Fitting a nanobody to a Prevotella DUF3836 protein

The target is a DUF3836 domain-containing protein from Prevotella, possibly just one domain of it. The site spans strands rich in aromatic and charged side chains, along with nearby helices and loops.

Target sequence: MKKFVFATLMCVAAMSAKAQVLTSETVNNVYEAVSNKADGDYYYNAERKGKDITTMYVYQKATNSKGDITLKPYLKYEYDYALDGTLKNRVAYRWNDSHSDWECTARYDYTLTDNNYFAEFSRYNQKANRFDLPLDRMVYTLKDSINHVICYHRDRPSASFQLVSETAVKEPFVLLAKK

Starting nanobody: QVQLVESGGGSVQAGGSLRLSCAASGNTFIIGTMGWFRQAPGKEREGVAALSTGSGSTYYADSVKGRFTVSLDNAKNTVYLQMNSLKPEDTALYYCAAIDPLFPFPTLTTFAYDYWGQGTQVTVSA

Structure prediction before any mutation:
Amino acid sequence: MKKFVFATLMCVAAMSAKAQVLTSETVNNVYEAVSNKADGDYYYNAERKGKDITTMYVYQKATNSKGDITLKPYLKYEYDYALDGTLKNRVAYRWNDSHSDWECTARYDYTLTDNNYFAEFSRYNQKANRFDLPLDRMVYTLKDSINHVICYHRDRPSASFQLVSETAVKEPFVLLAKK
Amino acid sequence: QVQLVESGGGSVQAGGSLRLSCAASGNTFIIGTMGWFRQAPGKEREGVAALSTGSGSTYYADSVKGRFTVSLDNAKNTVYLQMNSLKPEDTALYYCAAIDPLFPFPTLTTFAYDYWGQGTQVTVSA
């Protein structure tokens, strides 16, 4: 009988873990949370189409020799949404000081099906000028009448994925249930 | 806002324990994953342990499984690394790092982490 194990996991998971489909509103909430902190080391700015953030910029704050606050480009994200507002992907960029330009670094892909929610992380291959196959994969899925978050990793695109984590999630995908 | 400050490093004899802390600004909503990394002299930085703040999922490097435990205190916005049965090869500068909530699962892939602390030294003598 696994009552103690499930009770322990349920308490920890229930307090900290929720299954959530990422949406344009999720991106807006992240921006609001980070941009409302004036005393941090970073400055955030966003470009929008309607209510949706399409691009987010992150700058590092620095103090010059005169004591003035200056802003150095650090990160950029471009977001793409489905018609229903779910996040389809985001492309990440890091500032390359040597070239004074943004360098594409990674892509995050999110896929919603009737029974599953997938997230994948892929690095941009600068030499090949394209994204490699994913290195990390997360699946929210129903297994034995219990929702699970299952995470996989591989060290390189040619390797097989290995299971690295499986966690029971007691709350269902609320956004999926409201289709 | 993400600001990361490590503490708890120090010197200990082999077989001993240390607990590292990483204080993160903001709440768990704006930080999706926290990771611990280490870099020994003359070696490349490597992933040690990671925790997804949303799902509670964890991922450990093979070299530390069973000895190290990563955990989160939401009330203090602090991630801990409990290091037990320490070995001389665990000697390194330890960093905490973070990814925002749009990457909601643990990873030891250094490249995925956007926000980094300054590091805290751990020295394990034979």
């Amino acid at each position: 009988m696994k009552k103690f194990v499930f009770a322990t996991l349920m308490c920890v998971a229930a307090m900290s873990a929720k299954a959530q489909v990422l949406t344009s509103e999720t991106v807006n909430n992240v921006y609001e949370a980070v941009s409302n902190k004036a005393d941090g080391d970073y400055y955030y700015n966003a470009e929008r189409k309607g209510k949706d953030i399409t691009t987010m910029y992150v700058y590092q704050k620095a103090t010059n020799s005169k004591g003035d606050i200056t802003l150095k480009p650090y990160l950029k994200y471009e977001y793409d949404y489905a018609l229903d507002g779910t996040l389809k992907n985001r492309v990440a960029y890091r500032w390359n000081d040597s070239h004074s330009d943004w360098e594409c670094t990674a892509r995050y892909d999110y896929t919603l099906t009737d029974n599953n929610y997938f997230a994948e992380f892929s690095r941009y291959n600068q030499k090949a000028n394209r994204f490699d196959l994913p290195l990390d994969r997360m699946v929210y899925t129903l297994k034995d009448s219990i929702n699970h978050v299952i995470c996989y990793h591989r060290d390189r695109p040619s390797a097989s994925f290995q299971l690295v984590s499986e966690t029971a999630v007691k709350e269902p995908f609320v956004l999926l249930a409201k289709k | 806002q993400v600001q990361l400050v490590e503490s708890g490093g120090g010197s200990v004899q082999a077989g001993g324990s240390l607990r590292l802390s990483c204080a993160a600004s903001g709440n768990t909503f704006i930080i999706g994953t926290m990771g611990w990394f280490r870099q020994a002299p003359g070696k490349e930085r490597e992933g040690v342990a990671a925790l997804s703040t949303g799902s509670g999922s964890t991922y450990y490097a093979d070299s530390v499984k069973g000895r190290f435990t990563v955990s989160l205190d939401n009330a203090k916005n602090t991630v801990y690394l409990q290091m037990n049965s320490l070995k001389p090869e665990d000697t390194a500068l330890y960093y905490c790092a973070a990814i925002d909530p749009l990457f909601p699962f643990p990873t030891l892939t250094t490249f995925a982490y956007d926000y980094w602390g300054q590091g805290t030294q751990v020295t394990v003598s034979a």

Every structure and binding outcome here is computed rather than measured. Numbering runs sequentially along each chain, not by an antibody scheme. Substituted residues belong to the binder, and their contact partners to the target. Each variant is built on the current lead, initially the starting nanobody.

Problem: CDR2's S57 hydrogen-bonds to target T167, while CDR3's L102 nestles against L22, T26, V27, Y79 and R90. Does predicted binding get worse or better with S57N and L102N?

Solution: Much worse, and the model cannot place the binder confidently. Polar asparagine probably suits L102's largely greasy surroundings poorly, though neither substitution is tested alone.

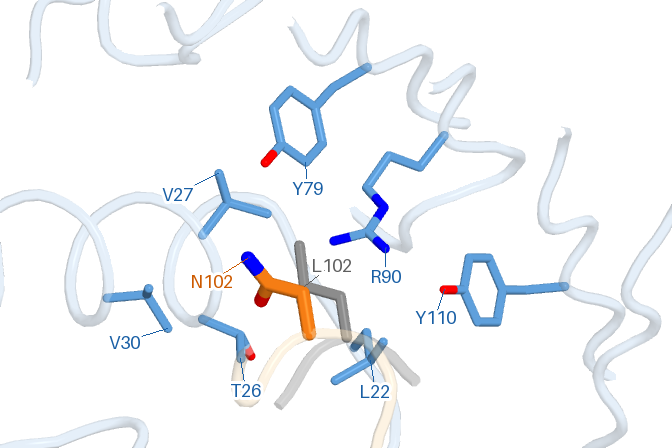
L102N near target L22, Y79 and R90, with the old side chain gray, the new one orange and target residues blue. These views use one predicted model apiece and draw its polar contacts as dashes; a bond that most other predictions lack is treated as absent in the text.

Problem: CDR2's G54 has no steady partner. In CDR3, F103 lies against target Y108 and F121, and F111 against T105 and R123. Would G54S, F103A and F111E bind better or worse?

Solution: Better, by prediction, and this becomes the current lead. The pose shifts, S54 grazes F173, A103 keeps Y108, and E111 forms a salt bridge with R123. That charge pairing is a plausible contributor.

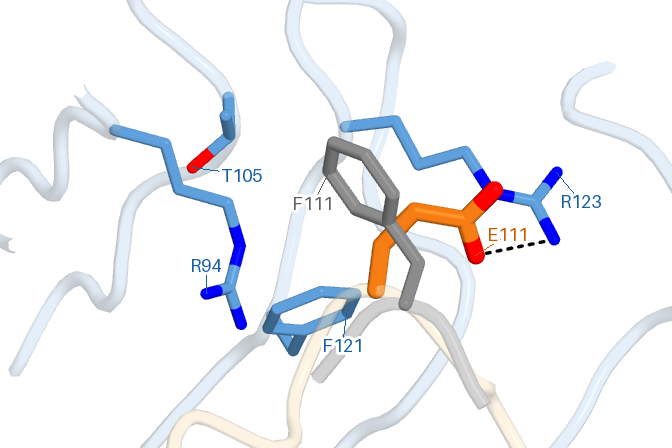
F111E beside target T105 and R123.

Problem: CDR1's G26 brushes target D39, S57 bonds to T167, and CDR3's A112 rests on F121. Do G26E, S57T and A112R make the binder less or more avid?

Solution: Less avid, the model suggests. E26 finds no steady partner, T57 trades the hydrogen bond for packing, and R112 pairs with D136. The new salt bridge apparently cannot offset the other changes in a shifted pose.

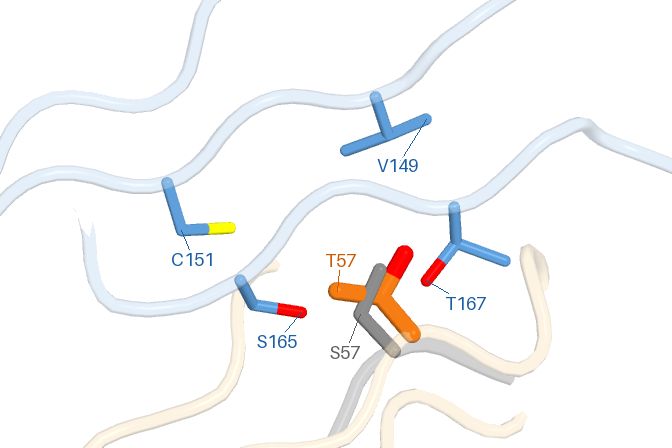
S57T near target V149 and T167.

Problem: S54 only grazes target F173, and CDR3's P104 touches M138. What happens to binding with S54M and P104L?

Solution: It is predicted to improve, and both substitutions carry forward. M54 merely skims T8, but L104 reaches L22, Y110, Y117 and M138. Filling that hydrophobic pocket is the likelier explanation.

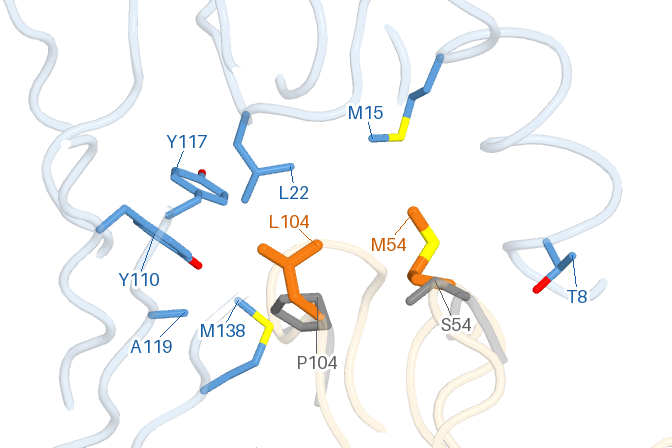
P104L and S54M, with target T8, L22, Y110, Y117 and M138.

Problem: S57 still hydrogen-bonds to target T167. Would S57M alone bind better or worse?

Solution: Neither; the prediction is about the same, so serine stays. Methionine lies across V149, C151 and S165 through T167, and this packing seems to compensate for the lost bond.

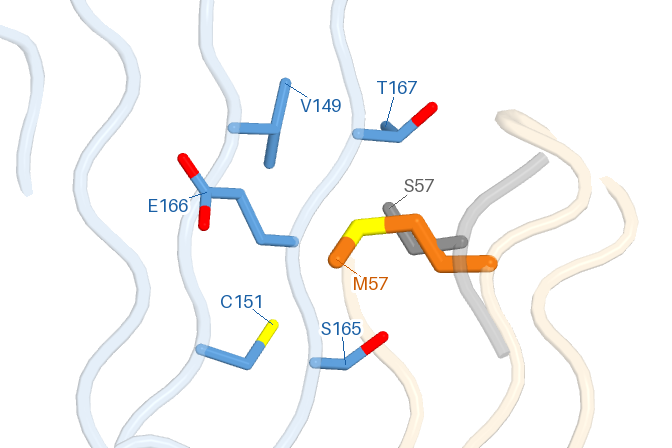
S57M among target V149, C151 and T167.

Problem: CDR2's S55 leans on target V149, and A112 on F121. Is a variant with S55E and A112G less or more avid?

Solution: Far less, as modelled. E55 keeps V149, but G112 hardly reaches F121, and the pose moves, losing hydrogen bonds to T167 and D136. Either a charge beside valine or a looser CDR3 could be responsible.

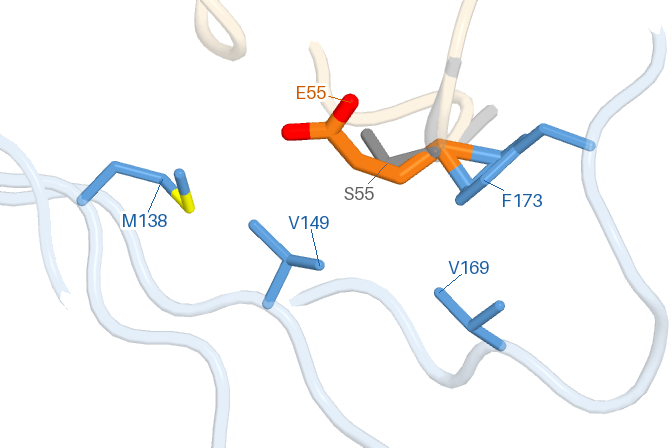
S55E near target M138 and V149.

Problem: Back at S57 and its bond to target T167, does binding get worse or better with S57L?

Solution: Most likely neither, says the model, and the lead stands. Leucine covers V149 and S165 through T167, again suggesting that nonpolar contact can replace the hydrogen bond.

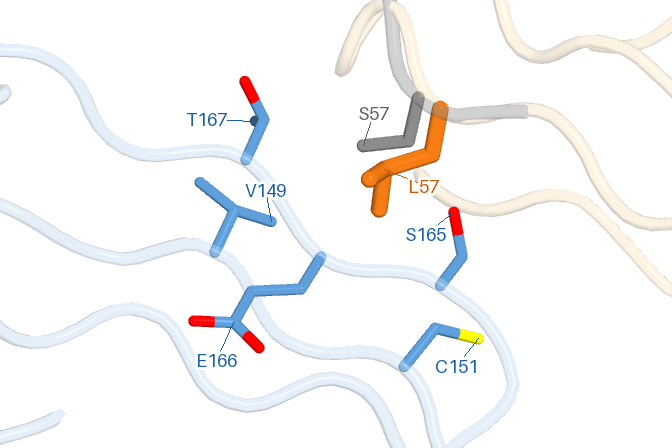
S57L beside target V149, S165 and T167.

Problem: In CDR2, T53 and M54 skim target A7 and T8, while Y59 sits against H153 and V164. How would T53H, M54Q and Y59D compare with the lead?

Solution: Worse, in the prediction. H53 has no steady partner and Q54 only brushes Q20 and F173. D59 loses H153 and approaches the target's D136, so repulsion between acids may contribute.

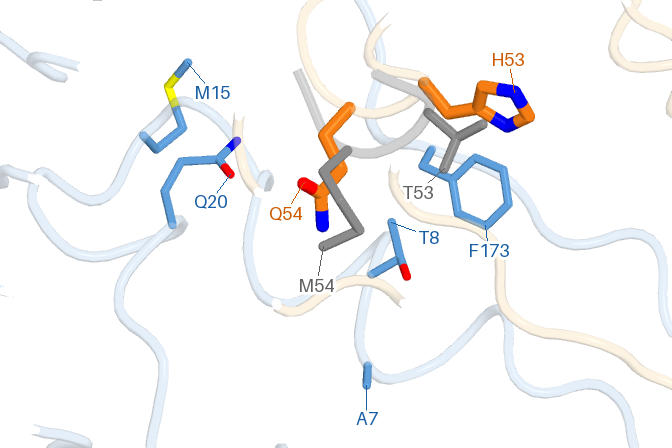
M54Q and T53H, with target A7, T8, Q20 and F173.

Problem: CDR3's T109 touches target F121 and hydrogen-bonds to D136. Does T109Y bind less or more avidly?

Solution: More avidly, by computation, and it becomes the current lead. Tyrosine gives up the hydrogen bond but spreads over F121, R123, L135, D136 and H153, while binder Y59 gains a bond to H153. This lone substitution earns the credit, probably because its broad ring covers surface that threonine cannot reach.

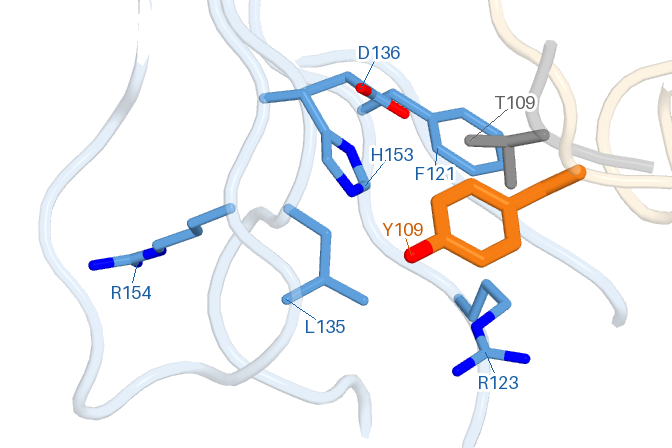
T109Y among target F121, R123, L135, D136 and H153.

Problem: G26 now grazes target K3, and S57 retains T167. Does binding get worse or better with G26E and S57K?

Solution: Predicted binding gets much worse. K57 still bonds to T167, while E26 brushes K3, F4 and D41 in a shifted pose. G26E has now appeared in two poorer variants, hinting that an acid is unwelcome near D41, but the contacts don't settle it.

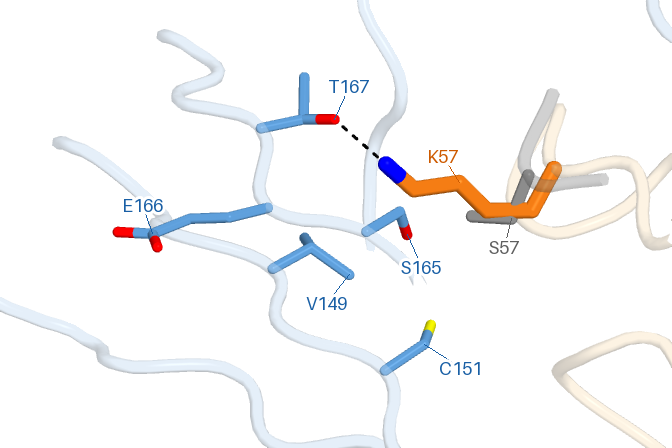
S57K near target V149, C151 and T167.

Problem: CDR1's N27 touches target K37, Y59 bonds to H153, and CDR3's Y115 contacts Y42, Y74 and L75 and bonds to Y44. Would N27R, Y59D and Y115L bind better or worse?

Solution: Far worse, according to the model. R27 gains a salt bridge with D39, but D59 again approaches D136, and L115 retains only a faint touch on Y42. Losing two well-seated tyrosines probably outweighs the new pairing.

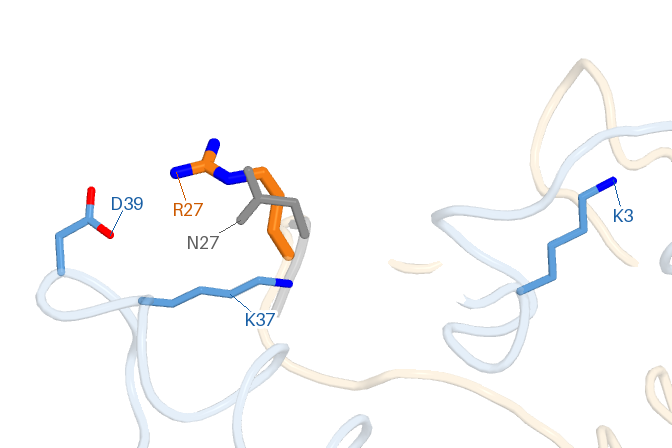
N27R beside target K37 and D39.

Problem: CDR1's F29 skims target F4 and V34, L104 fills its pocket, and Y109 covers the patch around F121. Are F29A, L104R and Y109K expected to lower or raise avidity?

Solution: To lower it sharply, and no reliable pose emerges. Burying arginine in a hydrophobic pocket is probably costly, as is placing lysine near target R123.

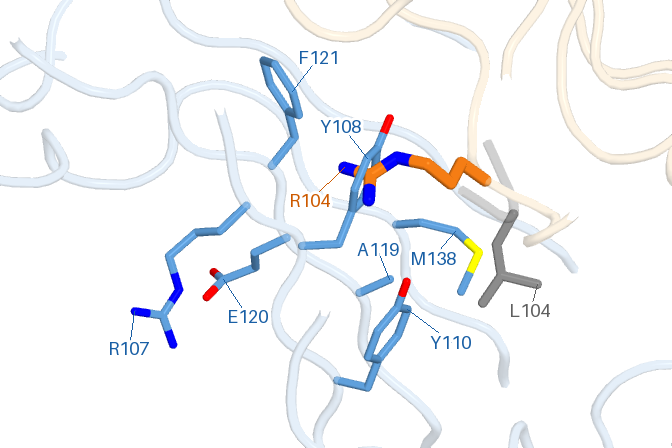
L104R laid onto the lead's pose, near target Y110, A119 and M138.

Problem: S57 bonds to target T167, and E111 pairs with R123. Which way does binding go with S57A and E111L?

Solution: Steeply down, in the prediction. A57 scarcely reaches T167, L111 loses the salt bridge, and binder Y109 slips off L135, D136 and H153. Unlike methionine or leucine at 57, alanine offers little packing in exchange for the bond, so both substitutions may hurt.

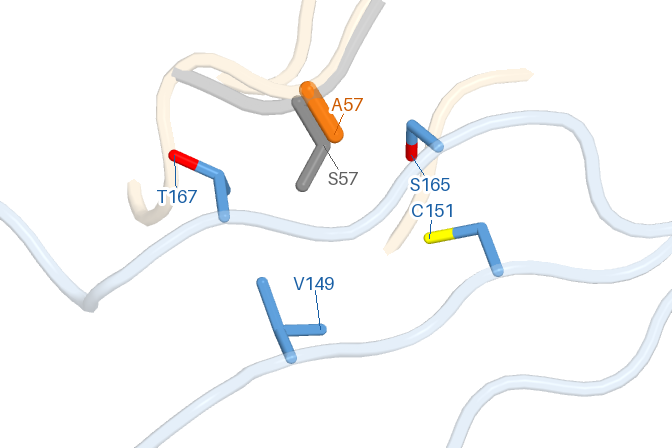
S57A near target C151 and T167.

Problem: Y109 and E111 both contact target R123, with Y109 also covering F121 and its neighbours. Would Y109S and E111Y bind better or worse?

Solution: Worse, as computed. Y111 hydrogen-bonds to R123 in place of the salt bridge, and S109 only grazes F121 and D136. The result fits a preference for bulk at 109.

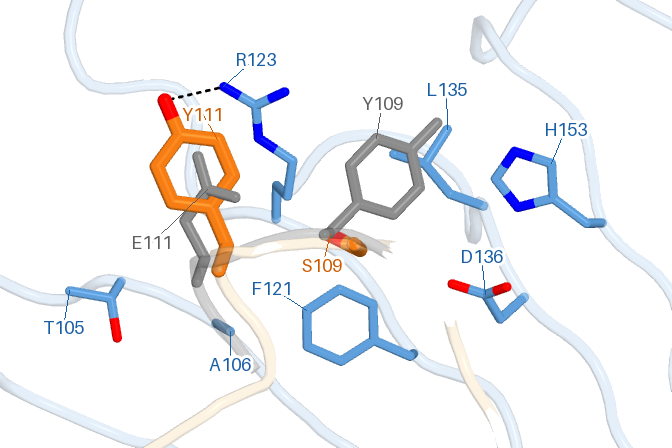
Y109S and E111Y, with target F121, R123 and D136.

Problem: CDR1's I30 rests on target V30, A33 and V34, E111 contacts T105 and R123, and CDR3's Y113 bonds through its backbone to R94. Do I30Y, E111D and Y113W bind less or more avidly?

Solution: Much less avidly, the model predicts. The bond to R94 and the salt bridge survive, but D111 loses its packing and Y30 keeps only A33. Shape evidently matters alongside charge, though the culprit is unclear.

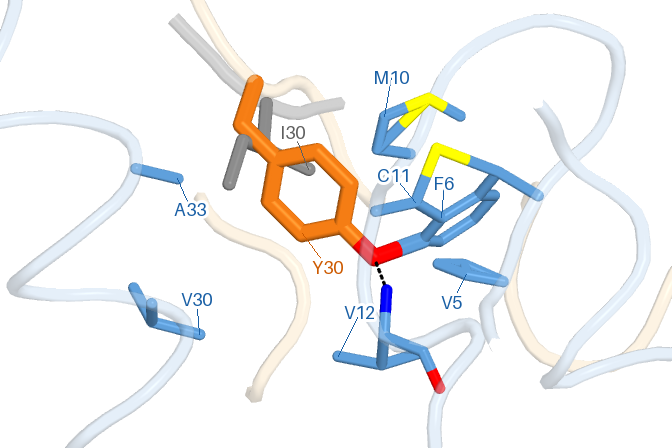
I30Y near target V30 and A33.

Problem: CDR2's T58 bonds through its backbone to target S165, Y59 holds H153, and CDR3's D114 bonds to Y74, Y77 and R94 and pairs with R90. Does binding get worse or better with T58H, Y59N and D114V?

Solution: The prediction is about level, so the lead stays. H58 adds packing on S165, N59 loses H153, and V114 keeps only Y74 and L75. The contacts don't explain why such losses are tolerated.

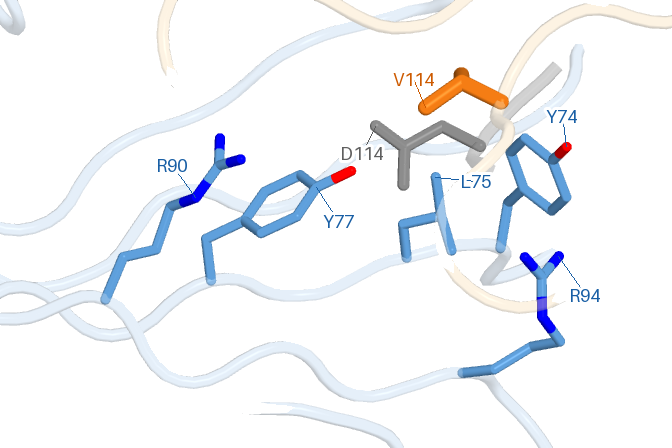
D114V among target Y74, L75, Y77, R90 and R94.

Problem: G26 barely reaches target K3. Would G26Q bind better or worse?

Solution: Neither; predicted binding is about the same, and glycine stays. Glutamine only brushes D39, G40 and D41, suggesting room here for a neutral side chain but little to gain.

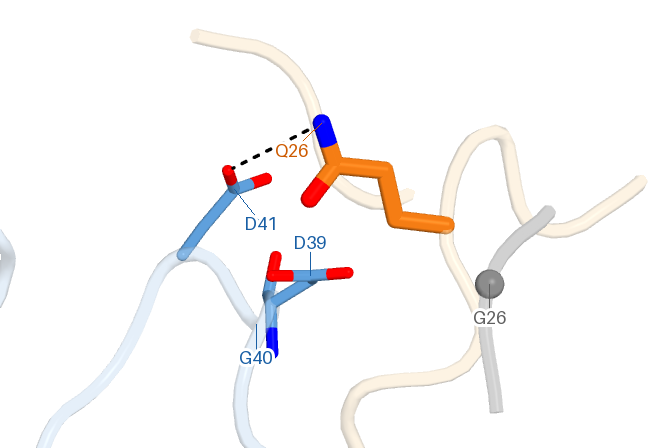
G26Q beside target D39, G40 and D41.

The best design is the lead that emerged with T109Y, carrying G54M, F103A, P104L, T109Y and F111E relative to the start. It is predicted to bind far better than the starting nanobody, with a confidently modelled interface.

Final sequence: QVQLVESGGGSVQAGGSLRLSCAASGNTFIIGTMGWFRQAPGKEREGVAALSTMSGSTYYADSVKGRFTVSLDNAKNTVYLQMNSLKPEDTALYYCAAIDPLALFPTLYTEAYDYWGQGTQVTVSA

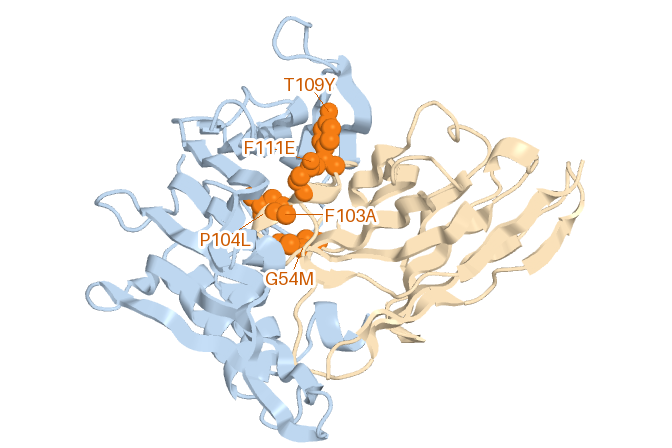
The whole final complex, with the target pale blue, the binder pale orange and side chains that differ from the start as orange spheres.

The predictions favor a binder whose CDR3 carries the interface: leucines at 102 and 104 against the hydrophobic surface around target L22, tyrosine at 109 across F121 and its neighbours, and glutamate at 111 facing R123. Only the gain at 109 is shown in isolation. Binder F105 and Y115 add aromatic packing, and I30 meets a target helix. Position 57 accepts serine's hydrogen bond or the packing of leucine or methionine, while Y59 and D114 look replaceable in at least one combination.

The predictions argue against polar or charged side chains at 102 and 104, shrinking 109, 112 or 115, and acids at 26, 55 or 59, although these warnings all come from combined substitutions. A new salt bridge is no guarantee of improvement, especially when close packing is lost elsewhere.